# Antibody swaps against an Asp23/Gls24 family protein

A lone lysine on a helix supplied the only positive charge at this site, among hydrophobic helical residues and a polar strand. The target was an Asp23/Gls24 family envelope stress response protein from Actinomycetota, and the binder was an antibody Fv. All structures were modeled, so every effect on binding is a prediction rather than a measurement.

Target: MSEQIEIDGTTLSPAVLEKIVSVAATGIDGVSALGGAGIAGLVQKAGRHEIDVALDESGGIVVTIHIQVTYGRPIRDIAADVRCAVSDAITGQVGRPVSAVDIFVDAISFDE

Starting Fv: VH: QVQLVQSGAELKKPGSSVKVSCKASGYTFTNFAYNWVKQAPGQGLEWIGRINAKSGTTHYNQDFKDKATLTVDKSTNTAYMELSSLRSEDTAVYYCAREEDFGLDDWGQGTLVTVSS VL: DIQMTQSPSTLSASVGDRVTITCKASENIYVLVSWYQQKPGKAPKLLIYGADTLQTGVPSRFSGSGSGTDFTLTISSLQPDDFATYYCGQQNGLPATFGQGTKVEVK

Co-folded model of the target and the binder:
Amino acid sequence: MSEQIEIDGTTLSPAVLEKIVSVAATGIDGVSALGGAGIAGLVQKAGRHEIDVALDESGGIVVTIHIQVTYGRPIRDIAADVRCAVSDAITGQVGRPVSAVDIFVDAISFDE
Amino acid sequence: QVQLVQSGAELKKPGSSVKVSCKASGYTFTNFAYNWVKQAPGQGLEWIGRINAKSGTTHYNQDFKDKATLTVDKSTNTAYMELSSLRSEDTAVYYCAREEDFGLDDWGQGTLVTVSS
Amino acid sequence: DIQMTQSPSTLSASVGDRVTITCKASENIYVLVSWYQQKPGKAPKLLIYGADTLQTGVPSRFSGSGSGTDFTLTISSLQPDDFATYYCGQQNGLPATFGQGTKVEVK
């Protein structure tokens, strides 16, 4: 049984949350792709999820996201922008606090 | 086997009230929110509000906050909407619908409420 | 409130046509649009949620796309069963709102 996130009596599939995270992250200047094919559960040959969304013990949302970045902007600045965008998207659309957005930069792209 | 079955059509006089029921079966009632939607004759869909079946927490469209009251009965797996102070513009089909993944994935058959003098 | 604006309001089409209906949200809703089909005298039926995910039992000729504010429902080859009114909607930004509907009718 797939893990569902319950929000105020509504069940929410990981796939929908991952789509929200994907749209928020890929809209940030400096993010060239997610770290694999597709949104959820599918990664390049590395065998990992591009996006993982879970609840912590307090009911807050923890996001883990893998991104590829375009060479140029400081990676720290790109990651900060992604963190804010993902946090805002979840809070505004889902109504739960975001406990963490853990960002992994898997690749740097020189193709703009 | 997932179903929402609503109570039957109602013919009401202005100034009266009506309580429409929406009985759920085929899933765990308290895991969902139940939304109510109005469709006046020949018109589109208008959201009335929703109720969390576990907590009883409600959210109302401002246009309906003085018109509709949403409740649940966990023991009978039934959601209710009461409309008060009925007027002719309240004549409509009223739907209940279950919410999942920010979509209304199961709808009752609708309840026609007709208000006439 | 988030306003959902559908286009067109009415569409005349023949069996076999590719039909495209658009929906514009007044503010960013990411992918949180649903599409519904309604036939006269019946309740709406969910076709698509999360912008592009087909509800179980919905034929593959239906598809959805878009993100942000601009969304599209497409019927790749219209069938006789597809003459109906279609609504987009969103339930995450309260109050929940629907588009005004698009009636797809026989040309």
């Amino acid at each position: 049984m797939s893990e569902q996130i319950e929000i105020d009596g509504t069940t929410l599939s990981p796939a929908v949350l991952e789509k929200i995270v994907s749209v928020a992250a890929t809209g940030i200047d400096g993010v060239s792709a997610l770290g694999g094919a597709g949104i959820a559960g599918l990664v390049q040959k590395a065998g990992r999820h591009e996006i993982d969304v879970a609840l912590d013990e307090s009911g807050g949302i923890v996001v883990t996201i893998h991104i590829q970045v375009t060479y140029g902007r400081p990676i720290r600045d790109i990651a900060a922008d992604v963190r804010c965008a993902v946090s805002d998207a979840i809070t505004g659309q889902v109504g739960r606090p975001v406990s963490a957005v853990d960002i992994f930069v898997d690749a740097i792209s020189f193709d703009e | 086997q997932v179903q929402l079955v609503q109570s039957g059509a109602e013919l009401k006089k202005p100034g009266s009230s009506v309580k429409v029921s929406c009985k759920a079966s085929g899933y765990t009632f308290t895991n969902f929110a139940y939304n109510w939607v109005k469709q006046a004759p020949g018109q589109g869909l208008e959201w009335i509000g929703r109720i969390n079946a576990k907590s009883g927490t409600t959210h109302y469209n401002q246009d309906f906050k003085d018109k509709a009251t949403l409740t649940v009965d966990k023991s009978t797996n039934t959601a209710y909407m009461e409309l008060s102070s009925l007027r002719s513009e309240d004549t409509a089909v009223y739907y209940c619908a279950r919410e999942e993944d920010f979509g209304l994935d199961d709808w009752g058959q609708g309840t026609l409420v007709t208000v006439s003098s | 409130d988030i306003q959902m604006t559908q286009s067109p309001s009415t569409l005349s089409a023949s069996v076999g046509d590719r039909v495209t209906i658009t929906c514009k949200a007044s503010e960013n809703i990411y992918v949180l649009v649903s599409w519904y089909q309604q036939k006269p005298g019946k309740a709406p039926k969910l076709l698509i949620y999360g912008a592009d995910t087909l509800q179980t039992g919905v034929p593959s000729r239906f598809s959805g796309s878009g993100s942000g504010t601009d969304f599209t429902l497409t019927i790749s080859s219209l069938q006789p069963d597809d003459f109906a009114t279609y609504y987009c909607g969103q339930q995450n930004g309260l109050p929940a709102t629907f588009g005004q509907g698009t009636k797809v009718e026989v040309k």

H: and L: mark the antibody's heavy and light chains, each numbered sequentially, and unprefixed residues belong to the target. Initially, the heavy chain met the region from E6 to V16, plus V94, while the light chain surrounded the lysine, K19, and reached across to Q93.

## Trial 1: H:S55F and H:F102V

Predicted affinity was much lower with H:S55F and H:F102V. H:S55 in CDR-H2 had made no stable contact, while H:F102 in CDR-H3 had rested against L12 and V94. The variant could not be placed reliably. Shrinking a hydrophobic contact was a plausible cause, but the swaps were not separated.

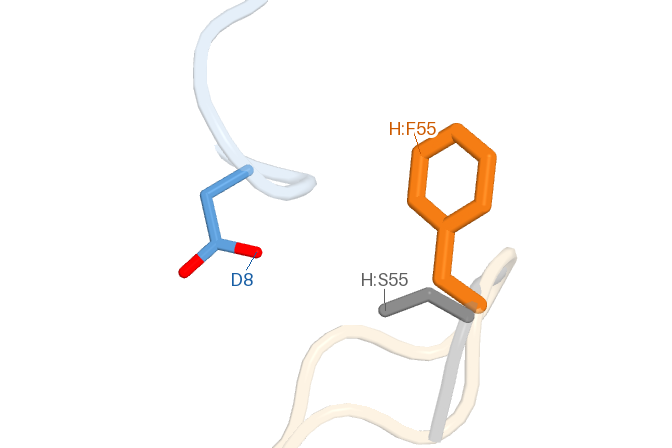
H:S55F near D8, overlaid on the earlier pose, with the old side chain gray, the new one orange and target residues blue. Each close-up shows one of several predicted models, with close polar atoms joined by dashes; the description keeps to bonds found in a majority of the models.

## Trial 2: L:G93Y

L:G93Y was predicted to be strongly deleterious. This CDR-L3 glycine had no persistent target contact, and the tyrosine variant gave no trustworthy pose, leaving the reason unclear.

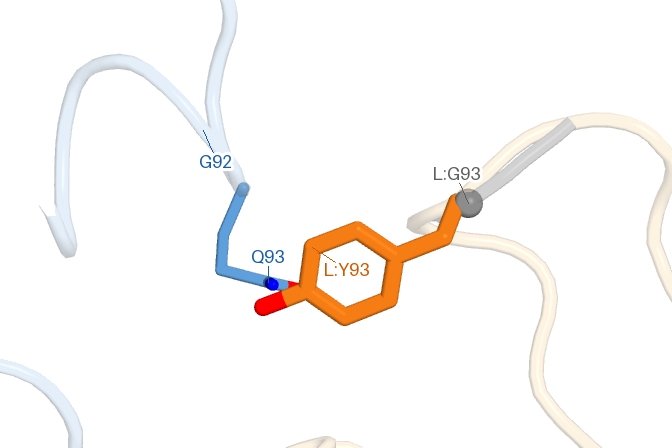
L:G93Y near G92 and Q93, overlaid on the earlier pose.

## Trial 3: H:N31I and H:F102M

Combining H:N31I with H:F102M reduced predicted binding. H:N31 in CDR-H1 had only grazed E6 and G9 through T11. Flexible methionine might have been a poor substitute for the rigid ring against L12 and V94, but the pose was uncertain and either swap could have contributed.

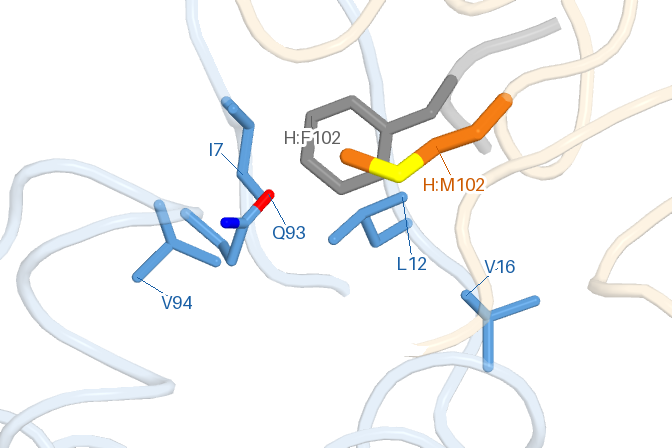
H:F102M with I7, L12, V16, Q93 and V94.

## Trial 4: L:T53S and L:P95S

Predicted binding improved greatly with L:T53S and L:P95S, and this became the best design so far. In CDR-L2, serine kept threonine's hydrogen bond to K19. Position L:95 in CDR-L3 made no lasting contact with either side chain.

Elsewhere, L:G93 gained a backbone-to-backbone hydrogen bond with Q93, while L:N92 lost its bond to the Q93 backbone. H:R50 bonded to T10, and L:Y30 reached I20. Removing proline may have let CDR-L3 settle differently, though neither swap was tested alone.

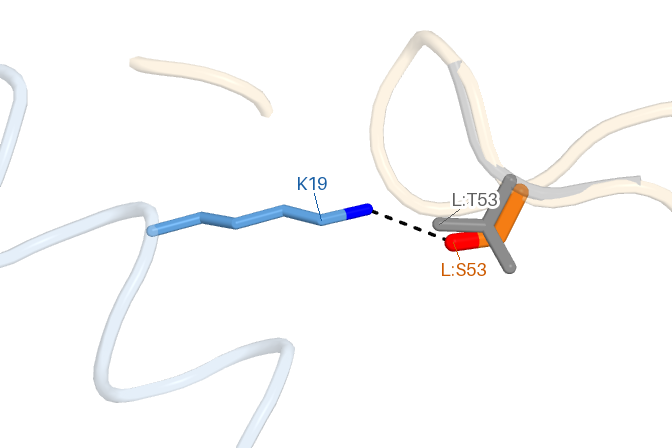
L:T53S beside K19.

## Trial 5: L:N92L and L:G93R

Together, L:N92L and L:G93R were expected to hurt. Leucine still lay against Q93 but could not reproduce asparagine's side-chain hydrogen bond. Arginine lost glycine's backbone bond to Q93 and only brushed G95, and the H:R50 bond to T10 disappeared. These polar losses might explain the decline.

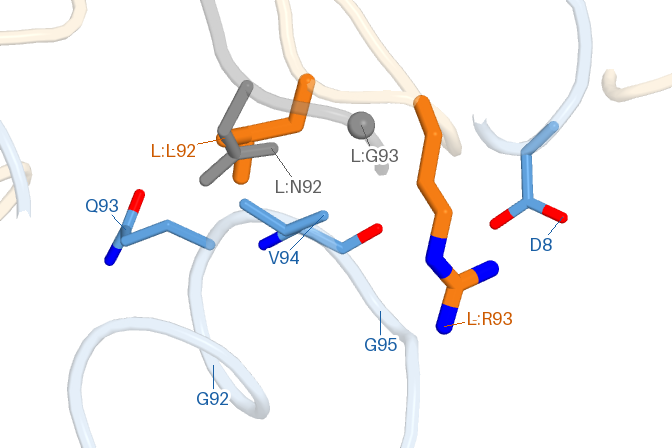
L:N92L and L:G93R with D8 and G92 through G95.

## Trial 6: L:Y30W

Predicted affinity was lower with L:Y30W. In CDR-L1, tryptophan covered the same helical patch as tyrosine: I20, V23, A24, A89 and Q93. The heavy chain gained contacts with D8 and V16 and lost others with D8 and S13. The larger ring may have nudged the Fv, but the contacts offered no clear explanation.

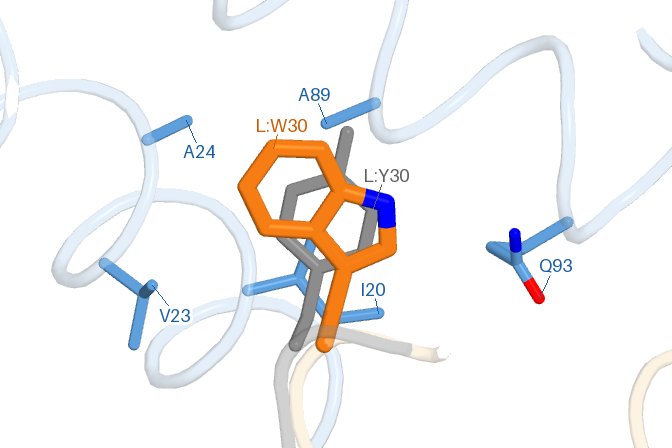
L:Y30W against I20, V23, A24, A89 and Q93.

## Trial 7: L:D52A

L:D52A sharply reduced predicted binding. The CDR-L2 aspartate had formed a salt bridge with K19, whereas alanine made no sustained contact. Hydrogen bonds from the L:G50 backbone to K19 and from L:N92 to Q93 also vanished. The carboxylate probably both balanced the lysine's charge and held it near its other partners.

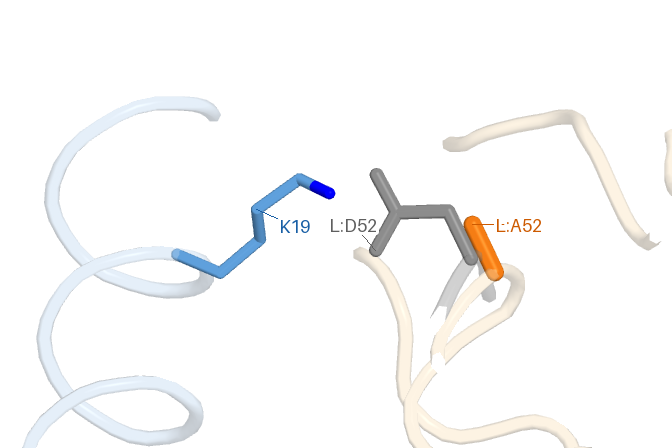
L:D52A beside K19.

## Trial 8: H:F102I

On its own, H:F102I was predicted to be highly deleterious. Phenylalanine had spanned T10, L12 and V94, but isoleucine retained only L12. L:V31 picked up I20, while L:N92 lost its bond to Q93. Hydrophobicity alone seemed insufficient, since the shorter, branched side chain no longer bridged strand and helix.

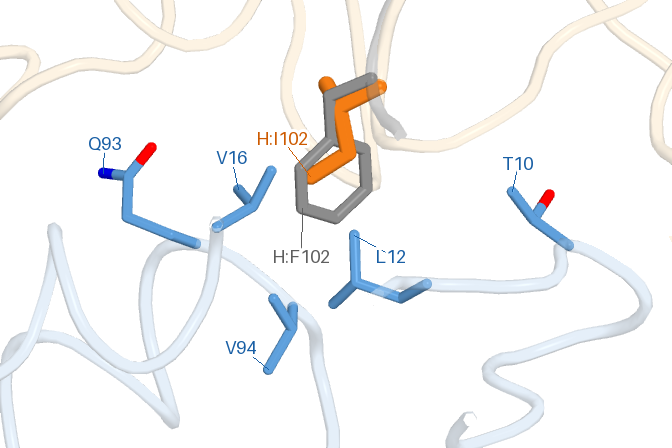
H:F102I with T10, L12, V16, Q93 and V94.

## Trial 9: L:Y30K and L:G50F

L:Y30K with L:G50F was expected to hurt badly. Tyrosine had covered the helical patch, and the CDR-L2 glycine's backbone had bonded to K19. No dependable pose emerged. A charge on a mostly nonpolar surface or crowding near K19 could each have been responsible.

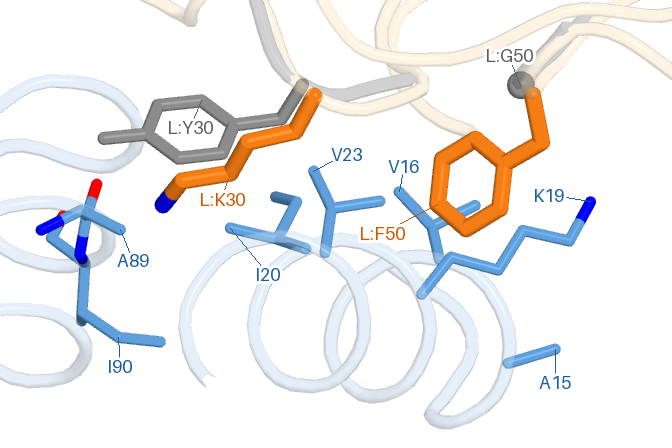
L:Y30K and L:G50F, overlaid on the earlier pose, with nearby residues including V16, K19, I20, V23 and A89.

## Trial 10: H:F102V

Predicted affinity fell steeply with H:F102V alone. Valine gave up the ring's packing on T10, L12 and V94, merely skimming L12 and V16. Other contacts with D8, A24 and Q93 were lost too. As with isoleucine, insufficient reach was the likely problem, and this swap could have accounted for trial 1.

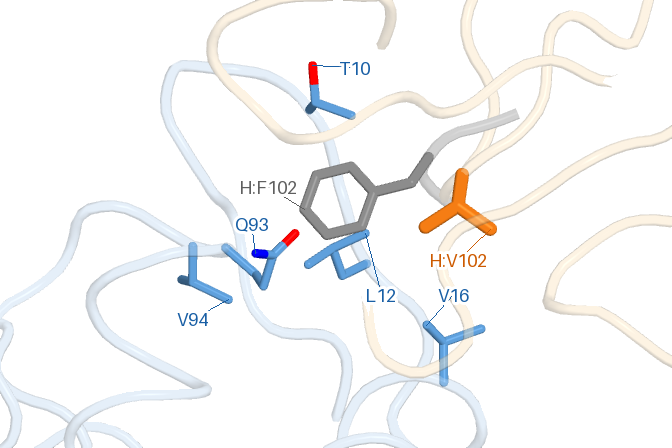
H:F102V with T10, L12, V16, Q93 and V94.

## Trial 11: L:G93Y

L:G93Y, now made alongside L:S53 and L:S95, was predicted to be beneficial and was kept in the best design so far. Tyrosine preserved glycine's backbone bond to Q93 and added packing along G92, Q93, V94 and G95, although L:N92 lost its hydrogen bond to Q93. Target glycines leave backbone exposed, which can suit a flat ring.

The same swap had been strongly unfavorable in trial 2. The two serines were the only sequence differences, so one or both presumably let the loop accommodate tyrosine.

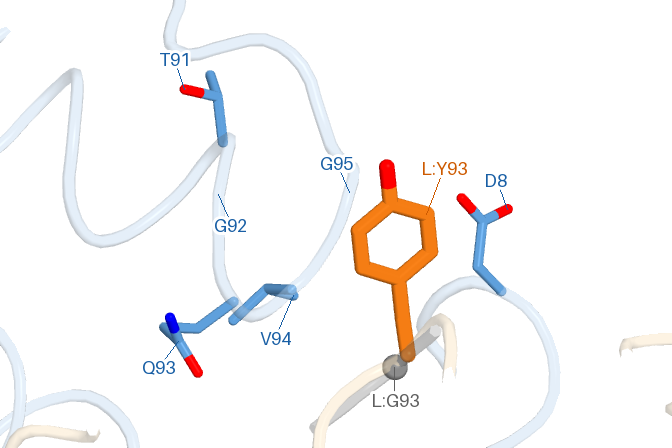
L:G93Y with D8 and T91 through G95.

## Trial 12: L:L32A and L:G50E

Predicted binding was greatly reduced by L:L32A with L:G50E. In CDR-L1, leucine had packed between I20 and Q93, while alanine scarcely reached Q93. Glutamate kept the backbone bond to K19 and lay against V16 and K19 without forming a salt bridge. H:E99 also lost T10, and H:D101 lost L12. Either a cavity or an unpaired charge might have been costly.

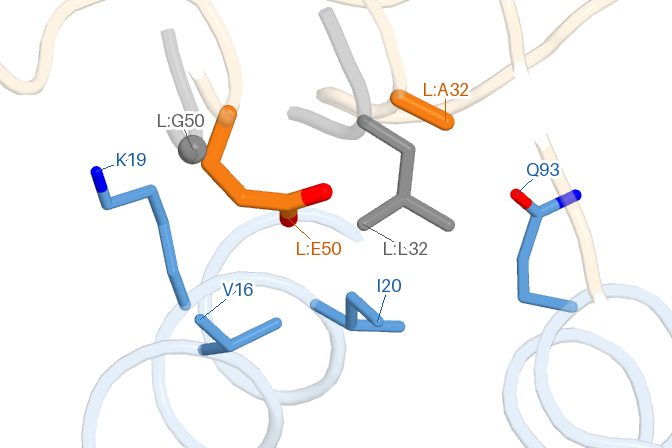
L:L32A and L:G50E with V16, K19, I20 and Q93.

## Trial 13: H:R50L and L:S53D

The pair H:R50L and L:S53D was predicted to be neutral and was not kept. Aspartate turned serine's hydrogen bond with K19 into a salt bridge. In CDR-H2, leucine dropped arginine's faint contacts with D8 and T10, and H:E99 lost T10 as well. Gains and losses may have canceled, or K19 may have needed no further acid beyond L:D52.

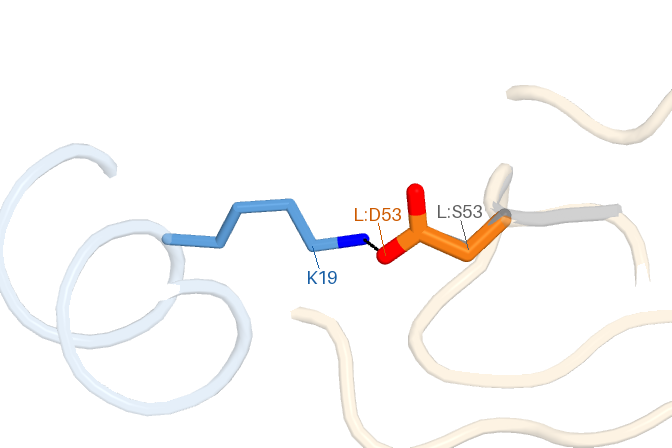
L:S53D beside K19.

## Trial 14: L:L32I

With L:L32I, predicted affinity was lower. Isoleucine held on to I20 but lost Q93. L:Y93 also stopped packing against Q93, while L:V31 gained I20. Since these side chains are isomers, the result suggested that shape mattered, with leucine's more distant branch better placed to reach Q93.

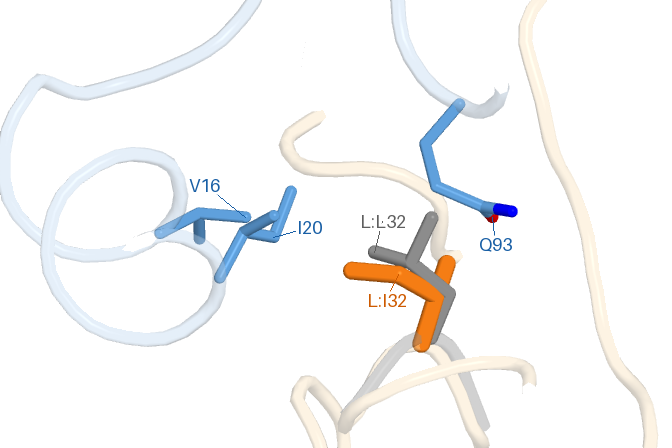
L:L32I with V16, I20 and Q93.

## Trial 15: H:N31R

H:N31R left predicted binding essentially unchanged and was not retained. By then, this position bonded to T11 through its backbone, which arginine did equally well. It formed no salt bridge with E6, and the one between H:K54 and E6 was lost. A backbone-mediated contact probably explained the tolerance.

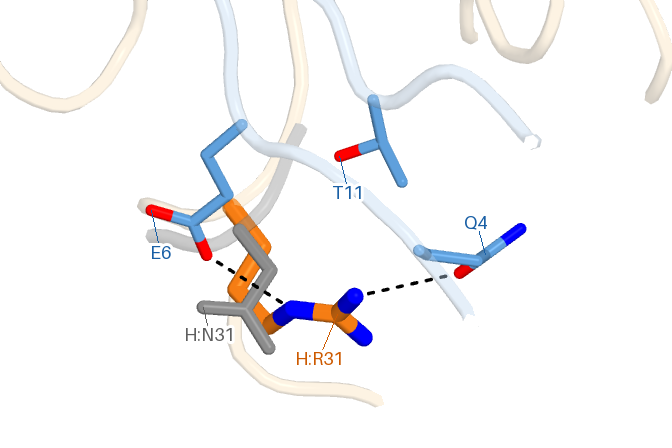
H:N31R with Q4, E6 and T11.

## The best design

The best design overall came from trial 11 and carried L:T53S, L:G93Y and L:P95S. Its predicted binding was greatly improved over the start, and its interface was modeled with confidence.

Final Fv: VH: QVQLVQSGAELKKPGSSVKVSCKASGYTFTNFAYNWVKQAPGQGLEWIGRINAKSGTTHYNQDFKDKATLTVDKSTNTAYMELSSLRSEDTAVYYCAREEDFGLDDWGQGTLVTVSS VL: DIQMTQSPSTLSASVGDRVTITCKASENIYVLVSWYQQKPGKAPKLLIYGADSLQTGVPSRFSGSGSGTDFTLTISSLQPDDFATYYCGQQNYLSATFGQGTKVEVK

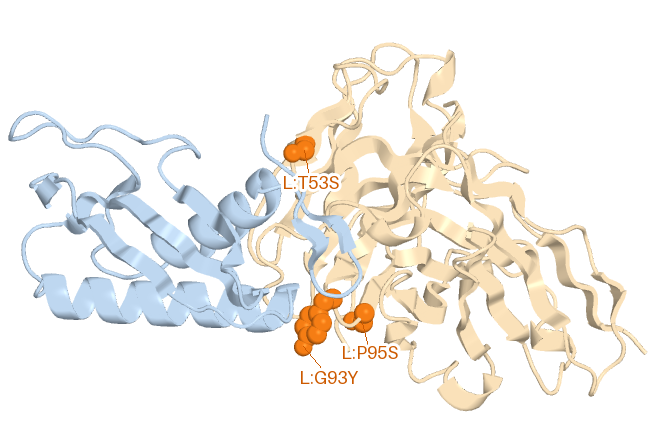
The final complex, with the target pale blue, the binder pale orange and the changed side chains as orange spheres.

## What the target wanted

At K19, the predictions favored aspartate at L:52, supported by the L:G50 backbone and a small polar side chain at L:53. On the hydrophobic surfaces, they favored specific shapes: phenylalanine at H:102 bridging L12 and V94, tyrosine at L:30 over the helical patch, and leucine at L:32 between I20 and Q93. Tyrosine at L:93 was favored along G92 to G95, but only with the serines at L:53 and L:95.

The best model also retained hydrogen bonds from CDR-H1 and CDR-H3 to G9, T10, T11 and S13, with H:D101 central to that network, though it was never swapped.

The predictions argued against removing the L:52 acid, shrinking H:102, enlarging L:30 to tryptophan or changing the branching at L:32. Variants adding charge near K19 or E6 brought no predicted gain.